Biochemist: The target is a bacterial DNA-binding protein, and the binder is a 63-residue minibinder.

The target's sequence is: MAHDHKASTTASSGEADFRPPVEVAAAAEKGLKLREQFRRGGTTIGIARARDLKHRKSLSEKTVKRMVSYFARHSVDKRAENFGNDENPSAGYIAWLLWGGDAGQKWAEQHKAAIEKAKQSKMRRVKQH

The starting binder's sequence is: MTIAELEAELRRLQRQKRASPDSDPDFDRLVYAALEVENEIDRAELEAEAFTGAREYYARRAQ

Here is the predicted structure of the unmutated complex.
């Protein structure tokens, strides 16, 4: 009689949770500090994004998709000499951090597959009646 | 500007940014310009979502 230690300990949360992990929150907080210090890279939406990430607020599916799109469009900004320079950061570096930085990119891309899996599960539940 | 026009402008700015030499002093300006267009797209989408909800609400009351 073999009993696998099992998934029943996860019964309390049945749906995907898009709460940013602590490393994403830390990147966003750094972005806010650098934005305040250097007055670069911030937009109204970018600053609002960073506040939600810093506080680890659960994000919508649409927001996670926007993060993936943001990082895809702005990866070229890493070419700037001062990208990654905390003492004289480029605007693109600060904006990158406001959106969660490299940690946010990895996290959002990982959850893109989870979003698509959830859509496939919904399609399987839709019967032809 | 419509969301489609903003998206076209964003694509144009991103092409300019990719084509820019690494030492180009305009590189940061192009980064800022793209960020501002993205901000406008996001704001316009939020406004459209709010407007759609209001239209549906008042359409039901007009019956």
């Amino acid at each position: 009689m073999a009993h696998d230690h099992k998934a029943s300990t996860t019964a309390s949360s049945g749906e995907a949770d898009f709460r940013p992990p602590v490393e994403v929150a830390a990147a966003a907080e750094k972005g806010l500090k650098l934005r305040e210090q250097f007055r670069r890279g911030g937009t109204t939406i970018g600053i609002a994004r960073a506040r939600d990430l810093k506080h680890r607020k659960s994000l919508s599916e649409k927001t996670v998709k926007r993060m993936v799109s943001y990082f895809a469009r702005h990866s070229v900004d890493k070419r700037a000499e001062n990208f990654g320079n905390d003492e004289n950061p480029s605007a693109g570096y600060i904006a990158w951090l406001l959106w969660g930085g490299d940690a946010g990119q990895k996290w959002a891309e990982q959850h893109k597959a989870a979003i698509e899996k959830a859509k496939q599960s919904k399609m399987r539940r839709v019967k032809q009646h | 500007m419509t969301i489609a026009e903003l998206e076209a402008e964003l694509r144009r700015l991103q092409r300019q940014k990719r084509a820019s030499p690494d030492s180009d002093p305009d590189f940061d300006r192009l980064v800022y310009a793209a960020l501002e267009v993205e901000n406008e797209i996001d704001r316009a989408e939020l406004e459209a979502e709010a407007f759609t909800g209001a239209r549906e609400y008042y359409a039901r009351r007009a019956q």

What does the site look like?

Structural biologist: It is mostly helical. One stretch of the target runs from G41 to D52 and includes T43, T44 and I45. Another presents K62, R66, Y70, R73, H74 and D77 and continues to E81, with A91 and A95 nearby. Every complex here is a model, and every binding outcome is a prediction drawn from those models. The starting binder has three helices and no reliable placement on the target.

Biochemist: How does E45->D in the binder look for binding?

Structural biologist: Unremarkable, with predicted binding about unchanged. The mutation shortens an acidic side chain in the second helix while keeping its charge. Neither version docks convincingly, and the starting design remains the current lead.

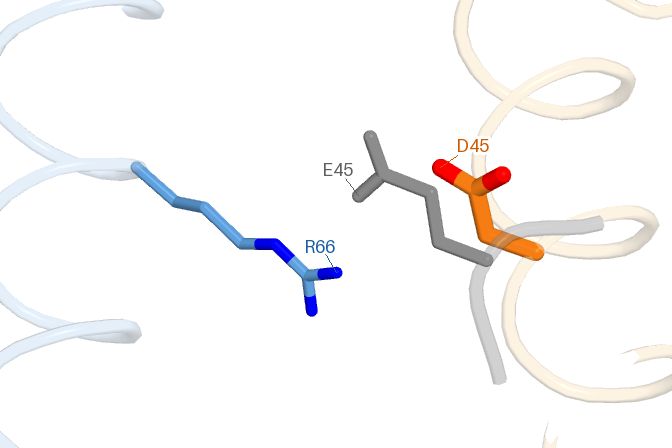
Binder mutation E45->D beside target R66, with the old side chain gray, the new one orange and the target blue. Here and below, any dashes link polar atoms that lie close in one sampled model; the text counts only contacts that most of the models share.

Biochemist: Tell me what F27->S does to affinity for the target.

Structural biologist: It lowers the predicted affinity. The second helix trades an aromatic ring for a small hydroxyl group. Losing nonpolar surface may matter, but neither model is reliable enough to show a lost contact.

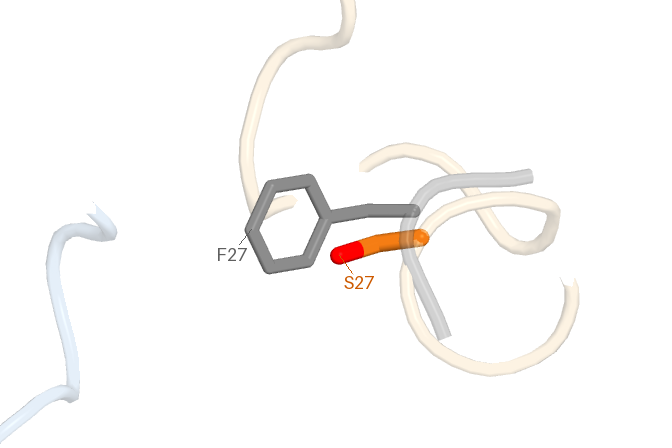
F27->S, with the old binder laid onto the new pose and no target residue near enough to draw.

Biochemist: Does D28->F strengthen how the binder holds onto the target?

Structural biologist: No, modelled binding gets weaker. This replaces a negative charge with a ring at the next position along. The placement stays uncertain, so contacts offer no explanation.

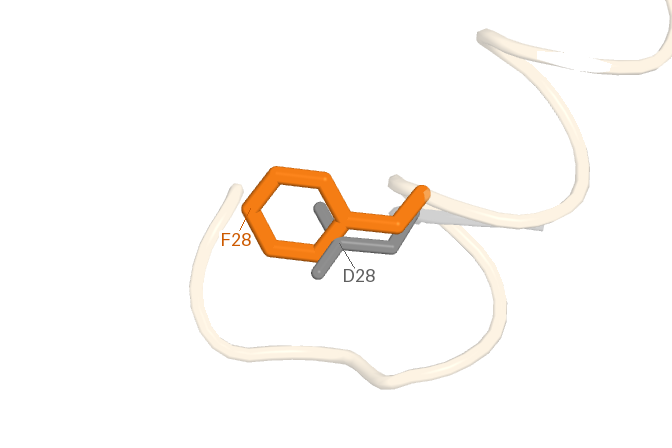
D28->F, with the old binder overlaid on the new pose and no target residue in drawing range.

Biochemist: Any binding penalty from K17->I?

Structural biologist: Yes, a predicted penalty. A flexible, positively charged side chain in the first helix becomes branched and nonpolar, and the binder still finds no settled position.

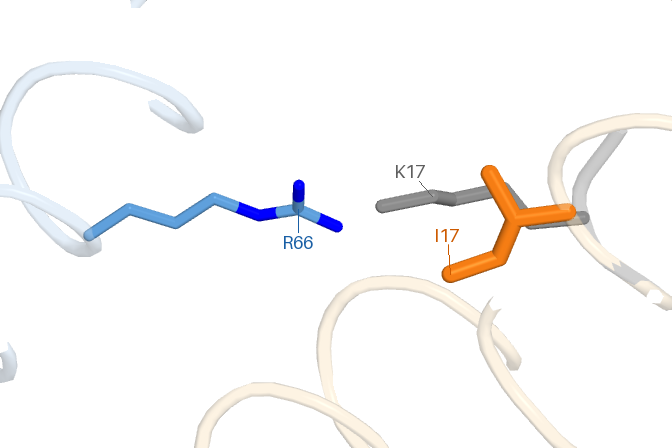
K17->I near target R66, with the old binder laid onto the new pose.

Biochemist: How do V31->N, Y32->M and E38->D look together?

Structural biologist: Unremarkable, with computed binding about level, although this mutant does adopt a definite pose. All three mutations lie in the second helix. Binder D38 forms a salt bridge with target R73, and both hydrogen-bonds to and rests against H74. Binder M32 lies on target A91, while binder N31 only grazes target D77, A91 and G92. I can't assign the pose to any one mutation, and none is carried forward.

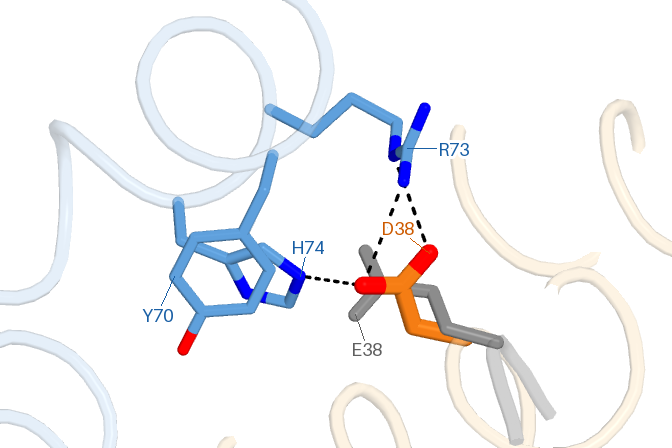
E38->D with target Y70, R73 and H74.

Biochemist: What does K17->V do to affinity?

Structural biologist: It lowers it in the prediction, with no dependable pose. Valine and isoleucine both remove the charge, and both branch close to the backbone, which helices tend to disfavor. Either effect could explain why lysine fares better.

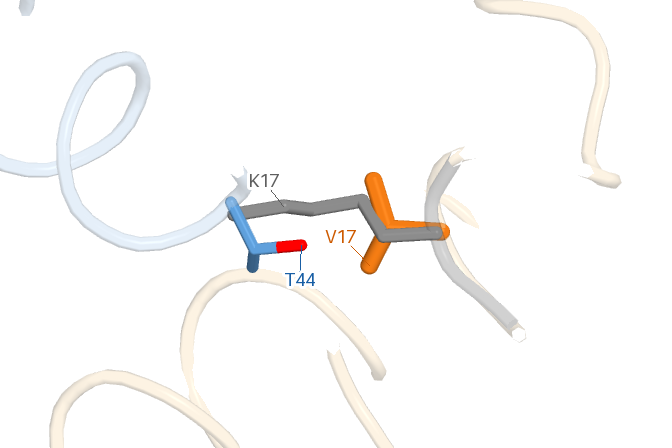
K17->V near target T44, with the old binder superimposed on the new pose.

Biochemist: Does L35->Y strengthen the hold?

Structural biologist: No, binding is expected to weaken. Tyrosine puts a larger, more rigid side chain with a polar tip into the second helix. It may fit poorly, but the docking is too uncertain to tell.

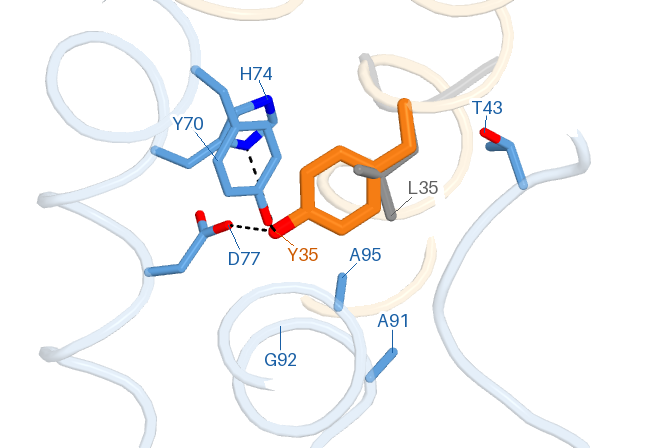
L35->Y among target T43, Y70, H74, D77, A91, G92 and A95.

Biochemist: Any penalty from combining L35->S, E38->L and D42->H?

Structural biologist: Yes, the prediction shows one. The second helix loses two negative charges, while position 35 turns polar and position 38 nonpolar. With no trustworthy pose, I can't separate those effects.

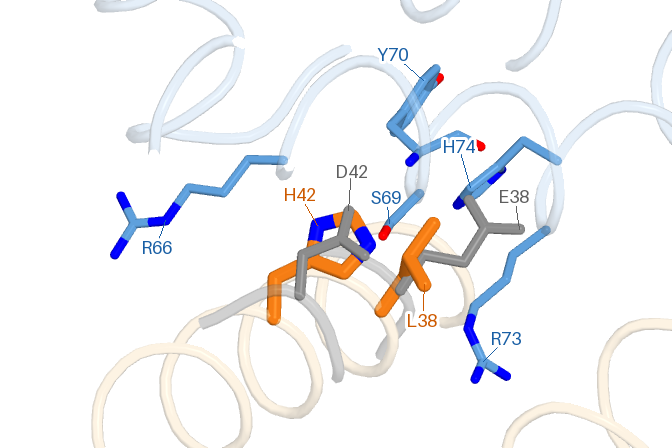
D42->H and E38->L with target R66, S69, Y70, R73 and H74, the old binder laid onto the new pose.

Biochemist: How does N39->I look for binding?

Structural biologist: Poor; predicted binding deteriorates. The asparagine in the second helix can donate and accept hydrogen bonds, and isoleucine can do neither. That is a plausible cost, though neither model pins down any partners.

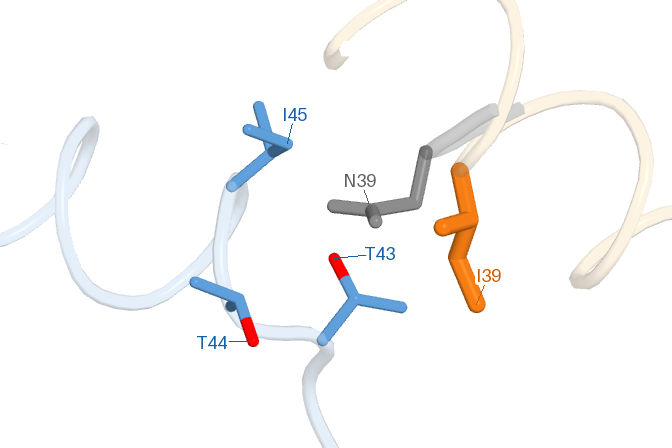
N39->I beside target T43, T44 and I45.

Biochemist: Tell me what D28->L does to affinity.

Structural biologist: It lowers the computed affinity and leaves the placement unresolved. Both leucine and phenylalanine fall short of aspartate, which suggests that binder position 28 prefers a charged or polar residue.

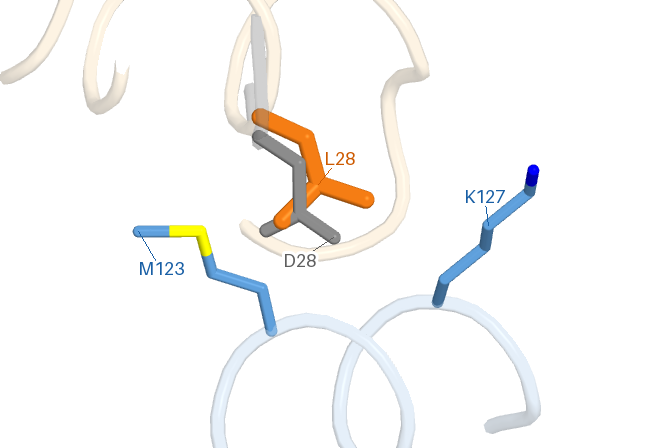
D28->L near target M123 and K127, with the old binder overlaid on the new pose.

Biochemist: Do S20->L, V31->I and Y58->F strengthen the hold?

Structural biologist: No, modelled binding gets weaker. A loop serine becomes leucine, a valine in the second helix grows by a carbon, and a tyrosine in the third loses its hydroxyl. No reliable contacts point to a culprit. The starting design is still the current lead.

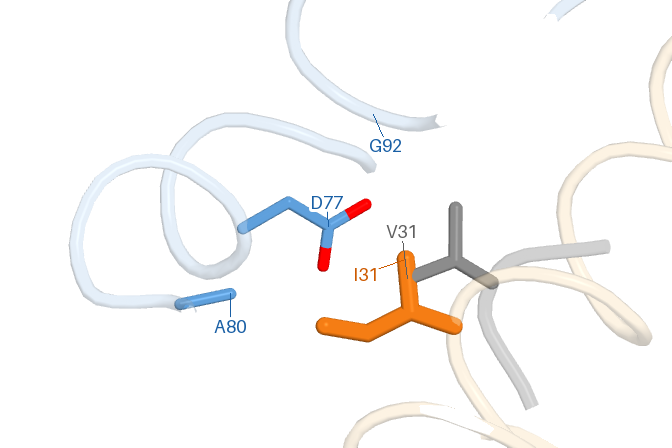
V31->I with target D77, A80 and G92.

Biochemist: Any binding penalty from E38->S?

Structural biologist: None; it's a large predicted bonus. The binder goes from an uncertain placement to a definite one, with its S38 hydrogen-bonding to target H74. My inference is that this spot suits a short polar side chain, and glutamate is too long. The mutant containing D38 also docks, though without a gain, and the one containing L38 does not, but both carry other mutations. The S38 mutant becomes the current lead.

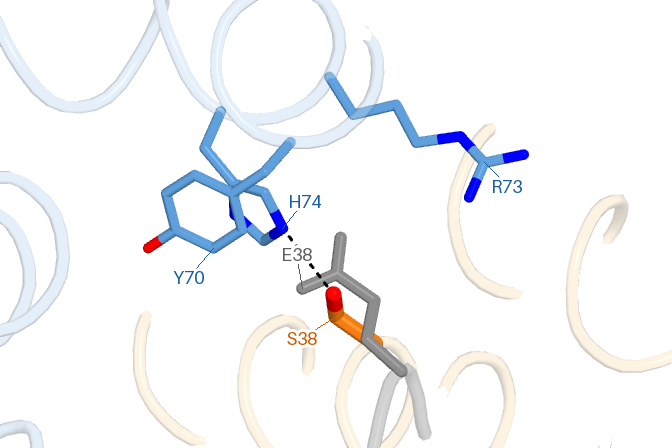
E38->S with target Y70, R73 and H74.

Biochemist: On that background, how do D22->G, Y32->L and A50->G look?

Structural biologist: Promising: predicted binding improves. In the binder's first loop, D22 only brushes target R79, whereas G22 makes a backbone-to-backbone hydrogen bond with target E81. Glycine's flexibility may allow that approach. Binder L32 rests on target A91 as the tyrosine does, and loop position 50 has no lasting contact either way.

Elsewhere, binder F27 gains packing on target R79, and binder S38 adds a hydrogen bond to R73 and packing on H74. The binder also gives up a salt bridge from E7 to target R73, packing from D42 on target I45, and a hydrogen bond from R43 to target T44. No single mutation can take the credit, and all three join the current lead.

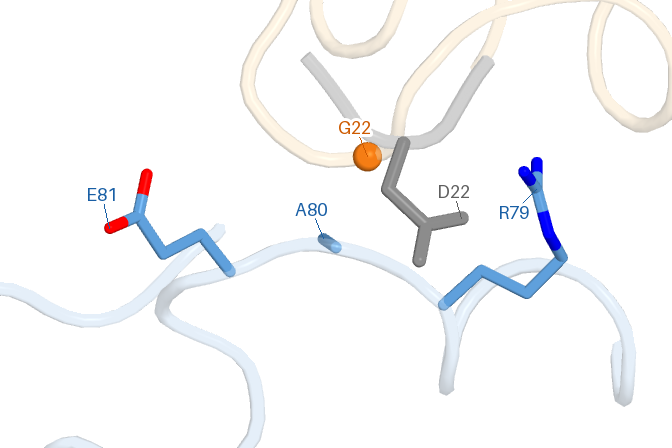
D22->G beside target R79, A80 and E81.

Biochemist: Tell me what L35->Y, D42->P and F51->A do to affinity.

Structural biologist: They lower the predicted affinity sharply, and the defined pose is lost. In the current lead, L35 nestles against target G41, Y70 and A95, and D42 forms a salt bridge with target R73. Binder F51, in a loop, has no consistent contact. Tyrosine may crowd the leucine's niche, in keeping with its poor showing alone, while proline removes a charge and can distort the helix. The blame can't be divided, and none of these is kept.

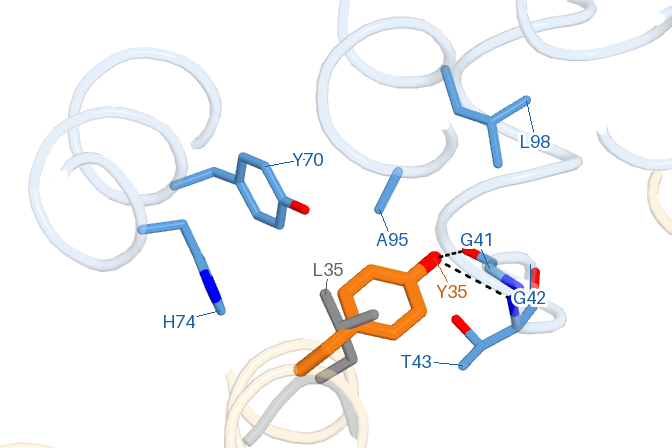
L35->Y among target G41, G42, T43, Y70, H74, A95 and L98.

Biochemist: Does N39->S strengthen how the binder holds on?

Structural biologist: No, computed binding gets far weaker. Binder N39 hydrogen-bonds to target T43, T44 and the backbone of I45, and it also lies against T43 and I45. Serine retains only the hydrogen bond to T43. Since isoleucine also fares worse here, the position seems to need both the reach and the polarity of the amide. N39 stays.

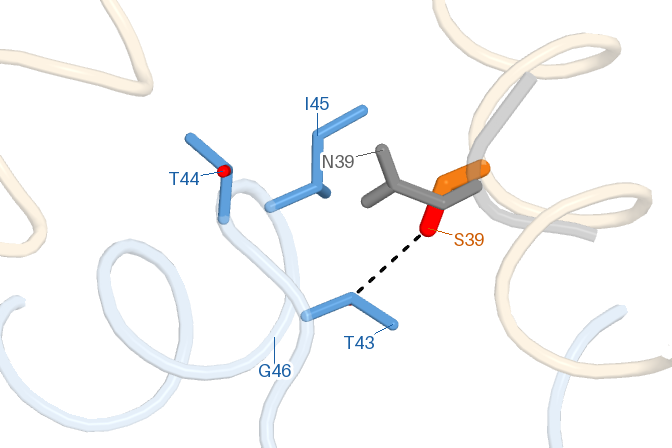
N39->S with target T43, T44, I45 and G46.

Biochemist: Any penalty from F27->I, E36->K and A59->I?

Structural biologist: Yes, a modelled penalty. Binder F27 spreads across target D77, R79 and A80, while isoleucine merely skims A80. In the same helix, position 36 loses a faint touch on target T43, and position 59 in the third helix grazes target T44 either way. Packing also disappears between binder V31 and target D77, and between binder Y58 and target T44. Losing the ring is a reasonable suspect, given F27->S, but this mutant doesn't isolate it. The current lead stands.

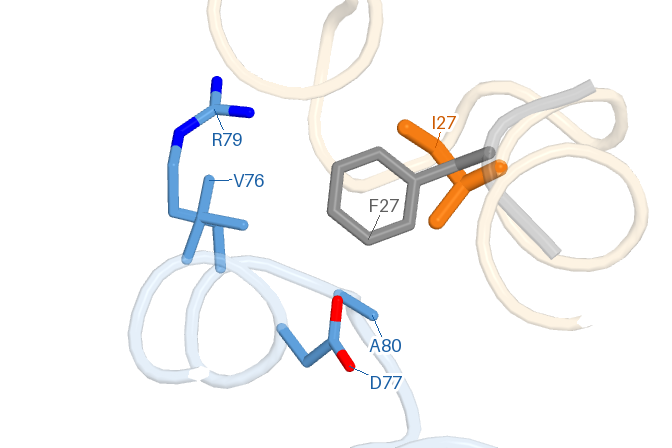
F27->I with target V76, D77, R79 and A80.

Biochemist: How does Y58->K look for binding?

Structural biologist: Very poor; predicted binding deteriorates greatly. From the third helix, Y58 lies against target T44, I45 and A48, whereas lysine makes no stable contact. Binder R61 also loses its packing on target A48 and its backbone hydrogen bond to R51, and binder S38 stops packing on target H74. Binder D42 picks up contact with target I45, apparently too little to compensate. A broad ring probably seats this helix in a way that a flexible, charged chain cannot, and Y58 is retained.

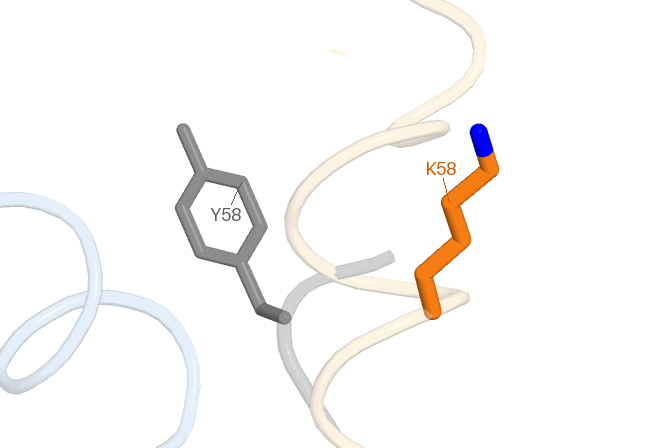
Y58->K, with the old binder laid onto the new pose and no target residue close enough to show.

Biochemist: Tell me what R43->I does to affinity.

Structural biologist: It raises the predicted affinity. In the binder's second helix, R43 hardly reaches target I45, whereas I43 packs against it, and neighboring binder D42 gains contact with it too. A compact nonpolar side chain seems a better match for the target's isoleucine than a long charged one. This mutant becomes the current lead.

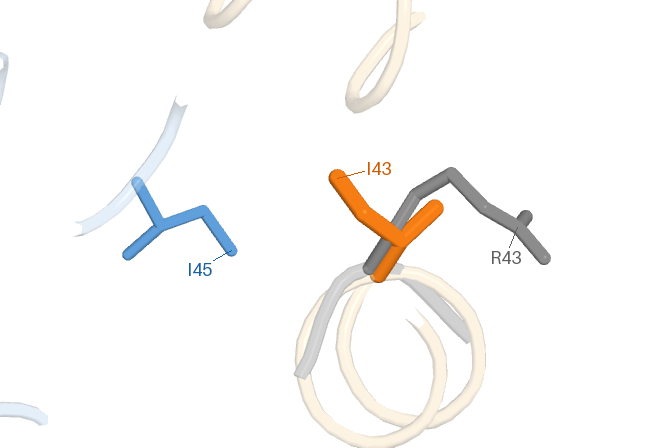
Binder mutation R43->I beside target I45.

Biochemist: Which design ranks highest overall?

Structural biologist: That one, carrying D22->G, Y32->L, E38->S, R43->I and A50->G. Its predicted binding is far better than the starting design's, and its interface is modelled with confidence.

Its sequence is: MTIAELEAELRRLQRQKRASPGSDPDFDRLVLAALEVSNEIDIAELEAEGFTGAREYYARRAQ

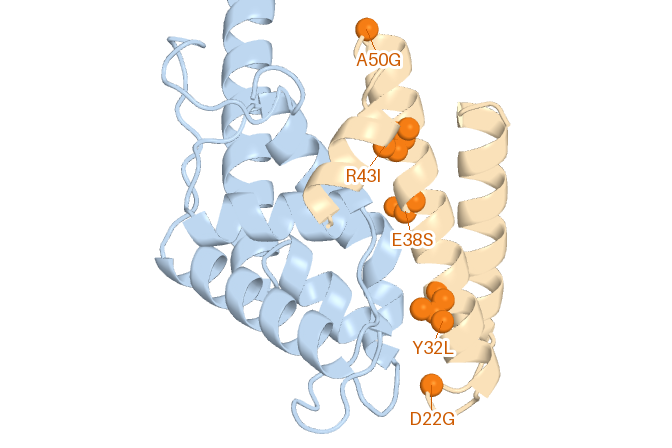
The whole final complex, with the target pale blue, the binder pale orange and the side chains that differ from the start as orange spheres.

Biochemist: So what does this target want from a binder?

Structural biologist: The predictions favor an interface centered on the binder's second helix. They favor a small polar serine at 38 beside target R73 and H74, an asparagine at 39 to hydrogen-bond along target T43 to I45, and a nonpolar isoleucine at 43 against target I45. The third helix adds a tyrosine at 58 across target T44, I45 and A48. Single mutations support each of these, along with leucine at 35 against target Y70 and A95, phenylalanine at 27 over target D77, R79 and A80, and lysine at 17, which pairs with target D77 in the final model.

That model also has salt bridges from binder D42 to target R73, E45 to target R66, E49 to target K62 and R66, and R61 to target D52, though their individual worth is not established. Glycine at 22 is favored only as part of a group.

On the binder, the predictions argue against long side chains at 38, serine or isoleucine at 39, tyrosine at 35, nonpolar replacements at 17 or 28, and giving up the rings at 27 or 58. They favor nonpolar packing at particular spots, with polar side chains of suitable length wherever the target offers hydrogen bonds.